Antibody Fv variants against a Nostocales VapC toxin

A histidine at the end of a target helix lies where the two antibody chains meet, touched by both VH and VL. It belongs to a VapC family toxin from a type II toxin-antitoxin system of Nostocales. All structures described here are computed, and the changes in binding are estimates that no experiment has tested.

Target sequence: MSIYILDTNIVTLLQHEDNQIIQRIRVVDSSNIFVTTITLEEQLKGRLAIINKCNSNQNLQGLASAHRNLKLTQNFFCSLNLLEFNEAACECYKKLRQQKINRGSQDLRIAAIALVNRAIVVTQNRQDFKKVPDLSIEDWTR

Starting Fv: VH: EVTLKESGPALVKPTQTLTLTCTFSGFLSRFFVIEIGWIRQPPGKALEWLANIRWSGDKFYNPSLKNRLTISKDTSKNQVVLTMTNMDPVDTATYYCARVYAGRISVWGQGTMVTVSS VL: DIQMTQSPSSLSASVGDRVTITCLASEDIFGSLAWYQQKPGKAPKLLIYAADGLLSGVPSRFSGSGSGTDYTLTISSLQPEDFATYYCQQHLDLPLTFGGGTKVEIK

This is the structural model for those sequences.
Amino acid sequence: MSIYILDTNIVTLLQHEDNQIIQRIRVVDSSNIFVTTITLEEQLKGRLAIINKCNSNQNLQGLASAHRNLKLTQNFFCSLNLLEFNEAACECYKKLRQQKINRGSQDLRIAAIALVNRAIVVTQNRQDFKKVPDLSIEDWTR
Amino acid sequence: EVTLKESGPALVKPTQTLTLTCTFSGFLSRFFVIEIGWIRQPPGKALEWLANIRWSGDKFYNPSLKNRLTISKDTSKNQVVLTMTNMDPVDTATYYCARVYAGRISVWGQGTMVTVSS
Amino acid sequence: DIQMTQSPSSLSASVGDRVTITCLASEDIFGSLAWYQQKPGKAPKLLIYAADGLLSGVPSRFSGSGSGTDYTLTISSLQPEDFATYYCQQHLDLPLTFGGGTKVEIK
């Protein structure tokens, strides 16, 4: 039984109900599908940036919509199995950086979480993730 | 796979009430609060948003049409119903049922053409 | 209400051309912009969300950019299947509003 971690791009496709992602989600036990606090952080940053801009511009109607989207994001991640960037993942990430694997730091953190959990990373970016030693990768859009 | 299908009359007389039904399937409801909307497009013209309903019961209407529109859901049938009163020839359009996520339309139905004429 | 002004209303281009479509919002929408492609007799299809987010299955020749009130859809090398009408839509606030569309035709 395989444990899967969806990267940020795959999470976005799932949120838009991409047919290929949905088909794979249906055949995998949902208890084996995970997302990370790294992806949660990335999406929350986007929500908070819009809230801050609406506040700065005194755009109250936009602010209400931005808060509605913040709630939508919280509800989505509450419905999923969420893995944290824990102490073991931090140590793994540190070793990967020392190997000078030049990824965006967020992707490298997702890879570290996957390695410590012996999980398969689901991503469209096989080229960049394959640089991480011992990482299992699948592309559910192919 | 997510699908949406519109059903209703192809022809409506002026002043009559239009009732359209959207039947949807394939949603991963365990991951999402479902939100369904209606958008129309007059022949050769731009798209116009009409209304949304969330499965929580929240309803949102285009203010320019809100006195004419009613949106409702039937959770047992996976259906959303749009009612539009006092139809006029300018309301002639293709009506789309759609899945809404964060204000954008992630999945569209095929659309149903409604003609309003005597 | 946030008004979306799209230009040009139509254009003619050849296969291989670079095509640029502009969308102007009446107020700052903070990147909350989607682009749709609609072929004749078909429903629209979402291409881009949040100004520059490309969905799976959308060819990499499509790109979105912009901020504030000014947004752009670019097709870097037009292909035969790209002849369609394109719509922008703001998704910041209700009512959701669309641009008037840009029809891309074979010259």

Numbering runs sequentially along each chain. Antibody residues are marked VH or VL, and unmarked residues belong to the target. At the start, the histidine, His16, contacts VH Arg104, VH Ser106, VL Tyr49 and VL Leu55. Beside it, Gln15 hydrogen-bonds to VH Tyr101 and Glu17 forms a salt bridge with VH Arg99. Each variant is compared with the incumbent, the best design up to that point.

With VL Ser32Glu in CDR-L1, predicted affinity increases sharply, and the variant becomes the incumbent. Serine only grazes the helical residue Ile50, whereas glutamate packs against it, so the longer side chain probably fills a gap. Elsewhere, VH Phe60 gains contact with Arg68 and VH Tyr101 with His16, while VL Asp93 loses its hydrogen bond to Ser65.

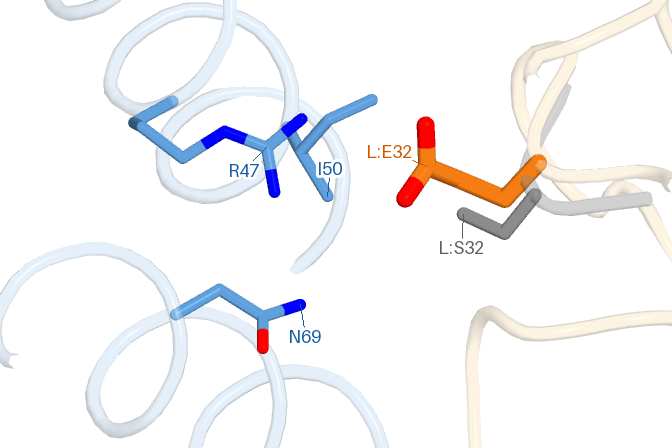
VL Ser32Glu is shown with the old side chain in gray, the new one in orange, and target Arg47, Ile50 and Asn69 in blue. Dashes in these pictures mark polar contacts in a single prediction; the text goes by what most predictions agree on, which may be fewer bonds.

VH Phe32Asn, in CDR-H1, ranks better and is carried forward. Phenylalanine lies against Leu14, Glu17 and Phe76, but asparagine holds no stable target contact in this model. The benefit may come from its neighbors settling once the ring is gone: VH Phe31 trades Ile25 for Leu14, and VH Val33 reaches Leu72 and Asn75.

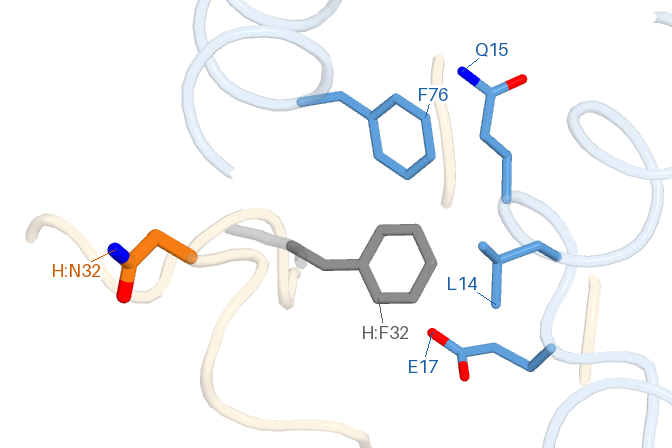
VH Phe32Asn is shown with target Leu14, Gln15, Glu17 and Phe76.

When VH Phe31Tyr in CDR-H1 is combined with VL Leu55Phe in CDR-L2, predicted affinity decreases, and the incumbent stands. The tyrosine keeps the contacts with Leu14, Phe76 and Leu80 and adds Ile25, while VL Phe55 rests on His16 as leucine does. VH Val33 loses Asn75 and VH Val107 loses Glu17, which may reflect a poorer fit around the larger side chains. This variant cannot assign the cost to either mutation.

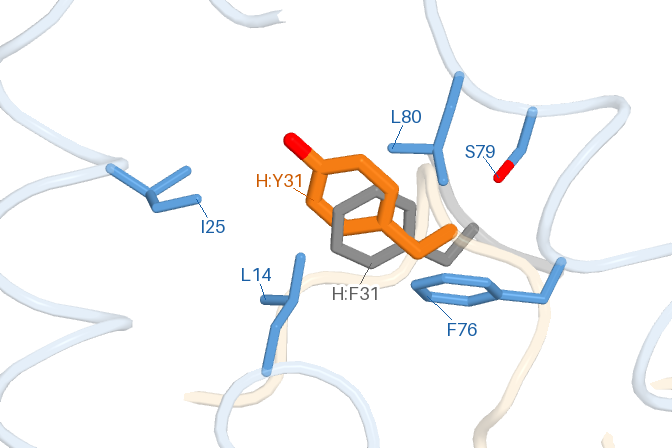
VH Phe31Tyr is shown among target Leu14, Ile25, Phe76, Ser79 and Leu80.

The CDR-H3 mutation VH Arg104Val leaves predicted affinity essentially unchanged and is not kept. Valine preserves the packing against His16 and removes a positive charge near Arg47. Any relief of repulsion appears small, or is offset as other contacts rearrange, including the loss of the one between VH Phe27 and Glu17.

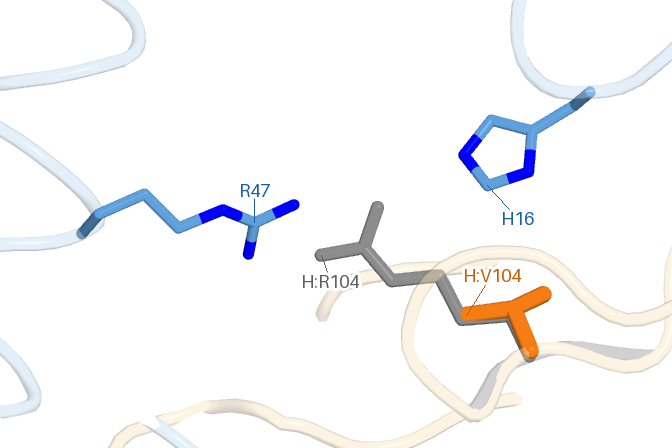
VH Arg104Val is shown beside target His16 and Arg47.

VL Asp28Tyr, in CDR-L1, ranks level with the incumbent, which remains in place. Both side chains only brush Asn57. The position seems too peripheral for an exchange of charge for aromatic bulk to matter.

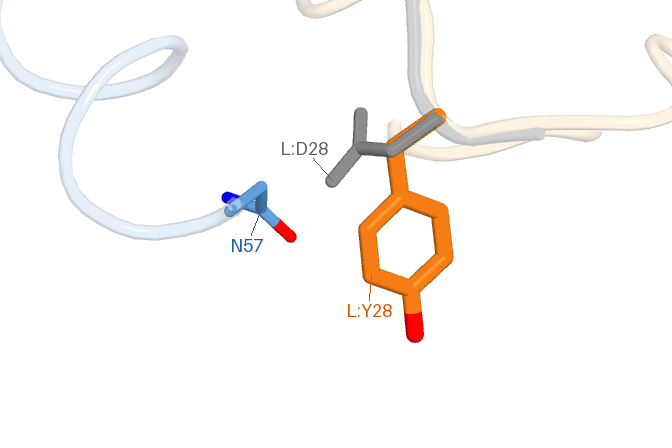
VL Asp28Tyr is shown with target Asn57.

The variant carrying VH Tyr101Gln in CDR-H3 ranks far worse and is set aside. Tyrosine hydrogen-bonds to Gln15 and packs against both Gln15 and Leu72, linking two helical parts of the site. With glutamine, the complex cannot be modeled reliably, so its contacts are unknown. Since glutamine can also form hydrogen bonds, the missing aromatic surface is a plausible cause.

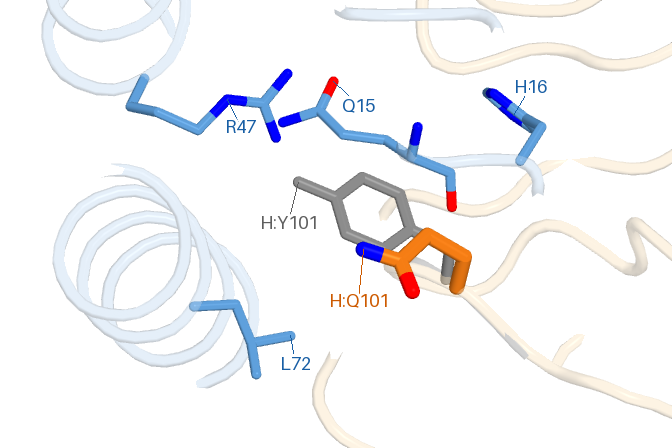
VH Tyr101Gln is shown with target Gln15, His16, Arg47 and Leu72.

Pairing VH Val33Glu in CDR-H1 with VL Asp93Ala in CDR-L3 increases predicted affinity, and both mutations enter the incumbent. Valine packs against Leu72, Asn75 and Phe76, whereas glutamate only skims Leu72. Next to it, however, VH Asn32 now hydrogen-bonds to Glu17 and the Leu14 backbone, and VH Tyr101 regains His16. In VL, alanine keeps the aspartate's contact with Gln61 without carrying a charge. Either a better-seated CDR-H1 or a lower cost of shedding water near Gln61 could explain the gain, and the two mutations are not tested separately.

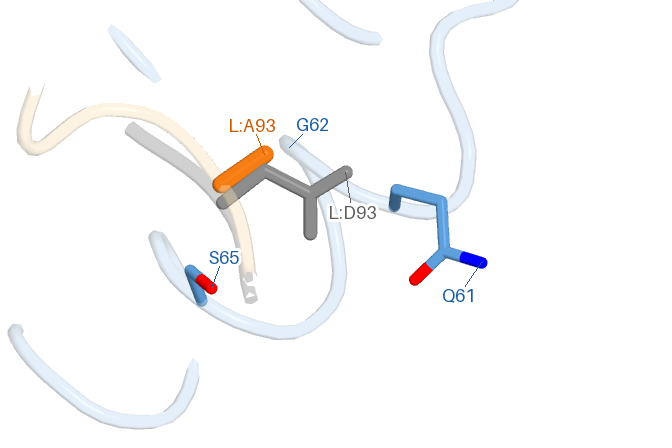
VL Asp93Ala is shown with target Gln61, Gly62 and Ser65.

VH Phe31Tyr together with the CDR-H2 mutation VH Phe60Glu makes no appreciable difference to the ranking, and neither is retained. VH Phe31 here touches Leu80 and makes a backbone hydrogen bond with Ser79. Tyrosine lacks that bond but spreads across Ile25, Phe76, Ser79 and Leu80. VH Glu60 gives up the ring's packing against Arg68 and finds no lasting partner, despite its complementary charge.

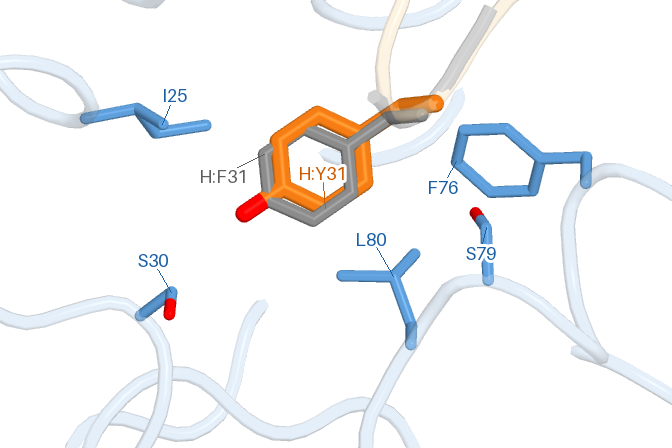
VH Phe31Tyr is shown with target Ile25, Ser30, Phe76, Ser79 and Leu80.

On its own, VH Phe31Tyr also ranks about the same, so phenylalanine stays. The tyrosine makes the same broader contacts and this time retains the backbone hydrogen bond with Ser79. Either ring apparently serves this largely hydrophobic patch. That casts suspicion on VL Leu55Phe in the earlier pair, although the incumbent has changed in between.

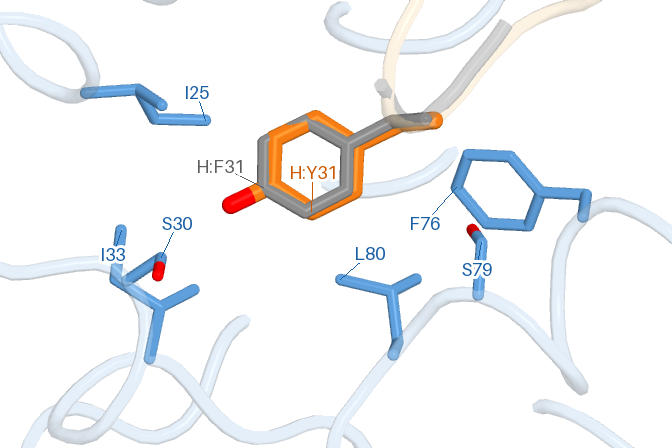
The single mutation VH Phe31Tyr is shown with target Ile25, Ser30, Ile33, Phe76, Ser79 and Leu80.

With VH Arg54Glu in CDR-H2 and VH Tyr101Phe, predicted affinity holds steady, and the incumbent is unchanged. Glutamate turns an encounter between like charges into a salt bridge with Arg68. Phenylalanine loses the hydrogen bond to Gln15 but still packs against Gln15, His16 and Leu72. The ring therefore seems more important than its hydroxyl, though a gain at one position could mask a loss at the other.

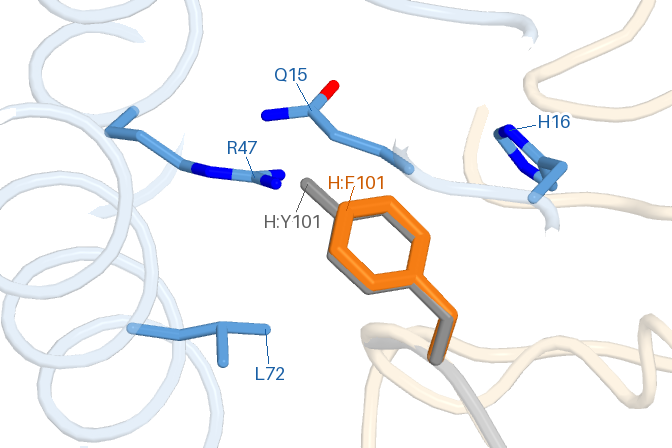
VH Tyr101Phe is shown with target Gln15, His16, Arg47 and Leu72.

VL Leu94Asp, in CDR-L3, ranks alongside the incumbent and is not adopted. Leucine makes only glancing contact with Gln61, Ser65 and Arg68, while aspartate forms a backbone hydrogen bond with Gln61 and a salt bridge with Arg68. These gains may be balanced by the cost of desolvating the charges, or by the loss of the bond between VH Asn32 and the Leu14 backbone.

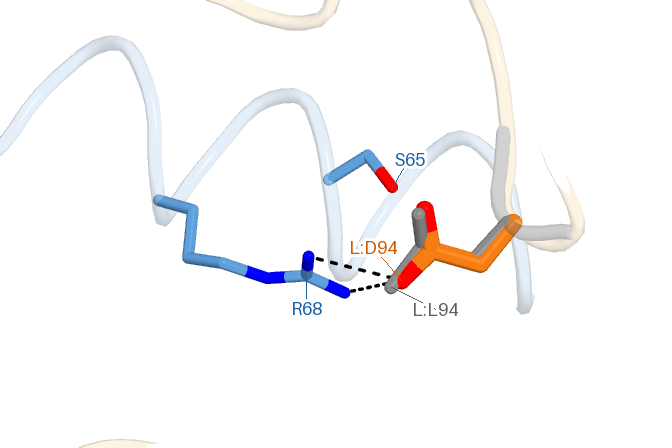
VL Leu94Asp is shown beside target Ser65 and Arg68.

VH Val107His, in CDR-H3, has little effect on predicted affinity, and valine is retained. Valine sits at the fringe of His16 and Glu17, whereas histidine packs against Glu17 and hydrogen-bonds to its backbone. VH Leu28 also gains a backbone hydrogen bond with Glu17, but VH Val2 loses its contact there. This loop residue may already be well enough engaged that new partners add little.

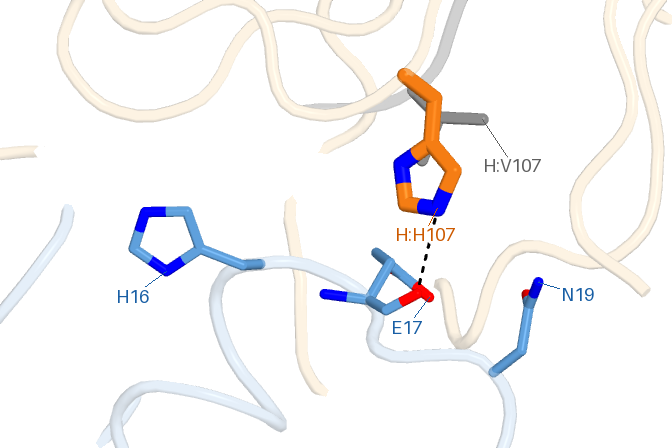
VH Val107His is shown with target His16, Glu17 and Asn19.

Combining the reversion VH Asn32Phe with VH Tyr101Phe decreases predicted affinity, and the pair is dropped. VH Phe32 packs against Phe76 in place of the asparagine's hydrogen bonds to Glu17 and the Leu14 backbone. VH Phe101 again keeps its packing without the bond to Gln15, and VH Arg30 loses its hydrogen bond to Ser30. The reversion is the likelier cause, given the earlier result for VH Phe32Asn alone, but the missing hydroxyl may contribute.

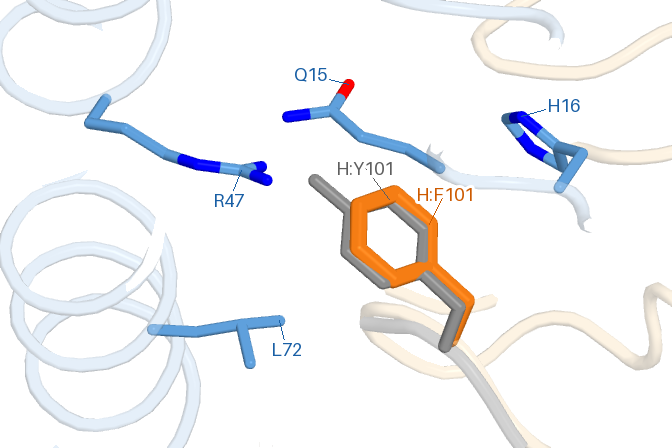
The VH Tyr101Phe mutation of this pair is shown with target Gln15, His16, Arg47 and Leu72.

The CDR-H2 pair VH Arg54Trp and VH Phe60Tyr ranks about even with the incumbent and does not replace it. Tryptophan removes the positive charge near Arg68, keeps the packing there and extends to Leu72. Tyrosine adds a hydrogen bond to the existing ring contact with Arg68. The contacts look favorable and do not explain the lack of gain.

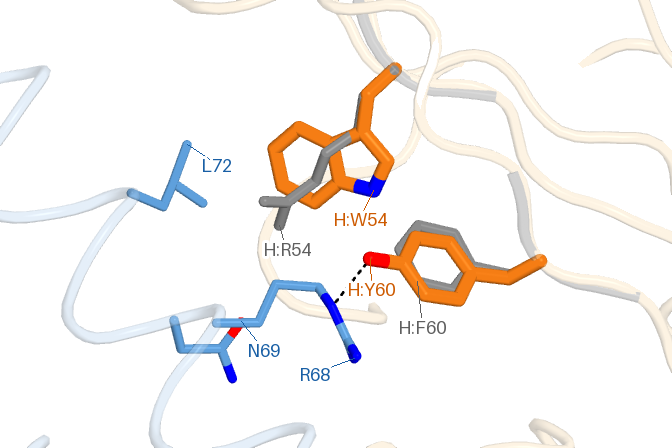
VH Arg54Trp and VH Phe60Tyr are shown with target Arg68, Asn69 and Leu72.

With VH Arg54Gln, predicted affinity is again similar, and arginine stays. Glutamine scarcely reaches Arg68, so both the repulsion and the packing disappear. Together with the glutamate and tryptophan variants, this suggests that the position has little chemical preference.

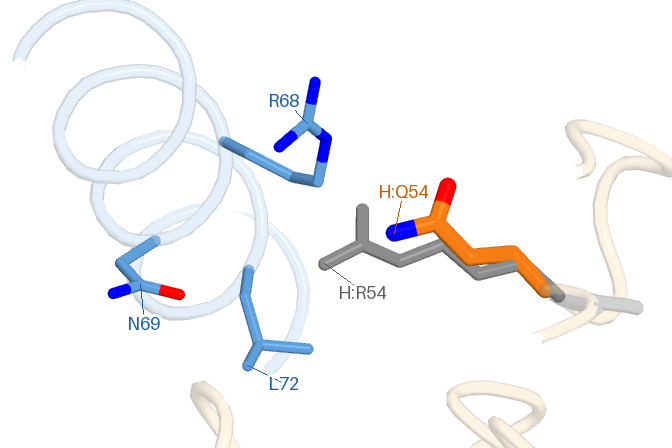
VH Arg54Gln is shown with target Arg68, Asn69 and Leu72.

The best design overall carries VH Phe32Asn, VH Val33Glu, VL Ser32Glu and VL Asp93Ala. It ranks far better than the starting Fv, and its interface is predicted with confidence.

Final Fv: VH: EVTLKESGPALVKPTQTLTLTCTFSGFLSRFNEIEIGWIRQPPGKALEWLANIRWSGDKFYNPSLKNRLTISKDTSKNQVVLTMTNMDPVDTATYYCARVYAGRISVWGQGTMVTVSS VL: DIQMTQSPSSLSASVGDRVTITCLASEDIFGELAWYQQKPGKAPKLLIYAADGLLSGVPSRFSGSGSGTDYTLTISSLQPEDFATYYCQQHLALPLTFGGGTKVEIK

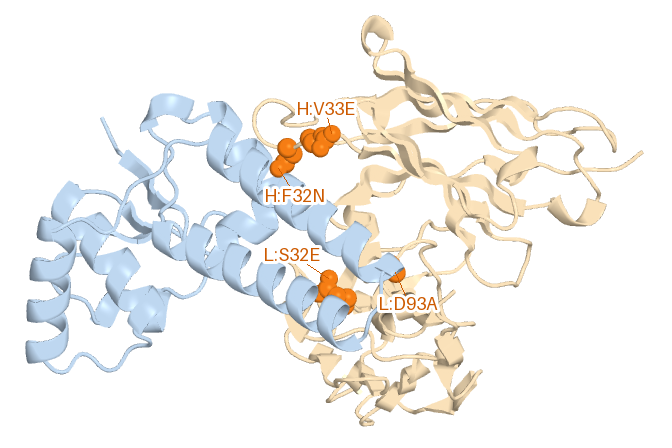
The final complex is shown with the target in pale blue, the Fv in pale orange, and the side chains that differ from the start as orange spheres.

The predictions favor a binder that surrounds Gln15, His16 and Glu17, with an aromatic ring at VH 101 reaching across to Leu72 and a small polar amide at VH 32 that can bond to Glu17 and the Leu14 backbone. At VL 32 they strongly prefer glutamate, which reaches Ile50, over serine. VH Glu33 and VL Ala93 are favored as a pair. The modeled interface also rests on residues not varied here: VH Arg99 paired with Glu17, VL Tyr49 against Thr12 and His16, VH Leu28 against Ile22, Ile25 and Arg26, and VL Phe30 against Lys53, Cys54 and Asn57. Either phenylalanine or tyrosine suits VH 31 near Leu80.

The predictions disfavor glutamine in place of the ring at VH 101, phenylalanine at VH 32 and, less certainly, phenylalanine at VL 55. Added salt bridges or hydrogen bonds to Arg68, and removal of the positive charge near Arg47, bring no clear increase in predicted affinity.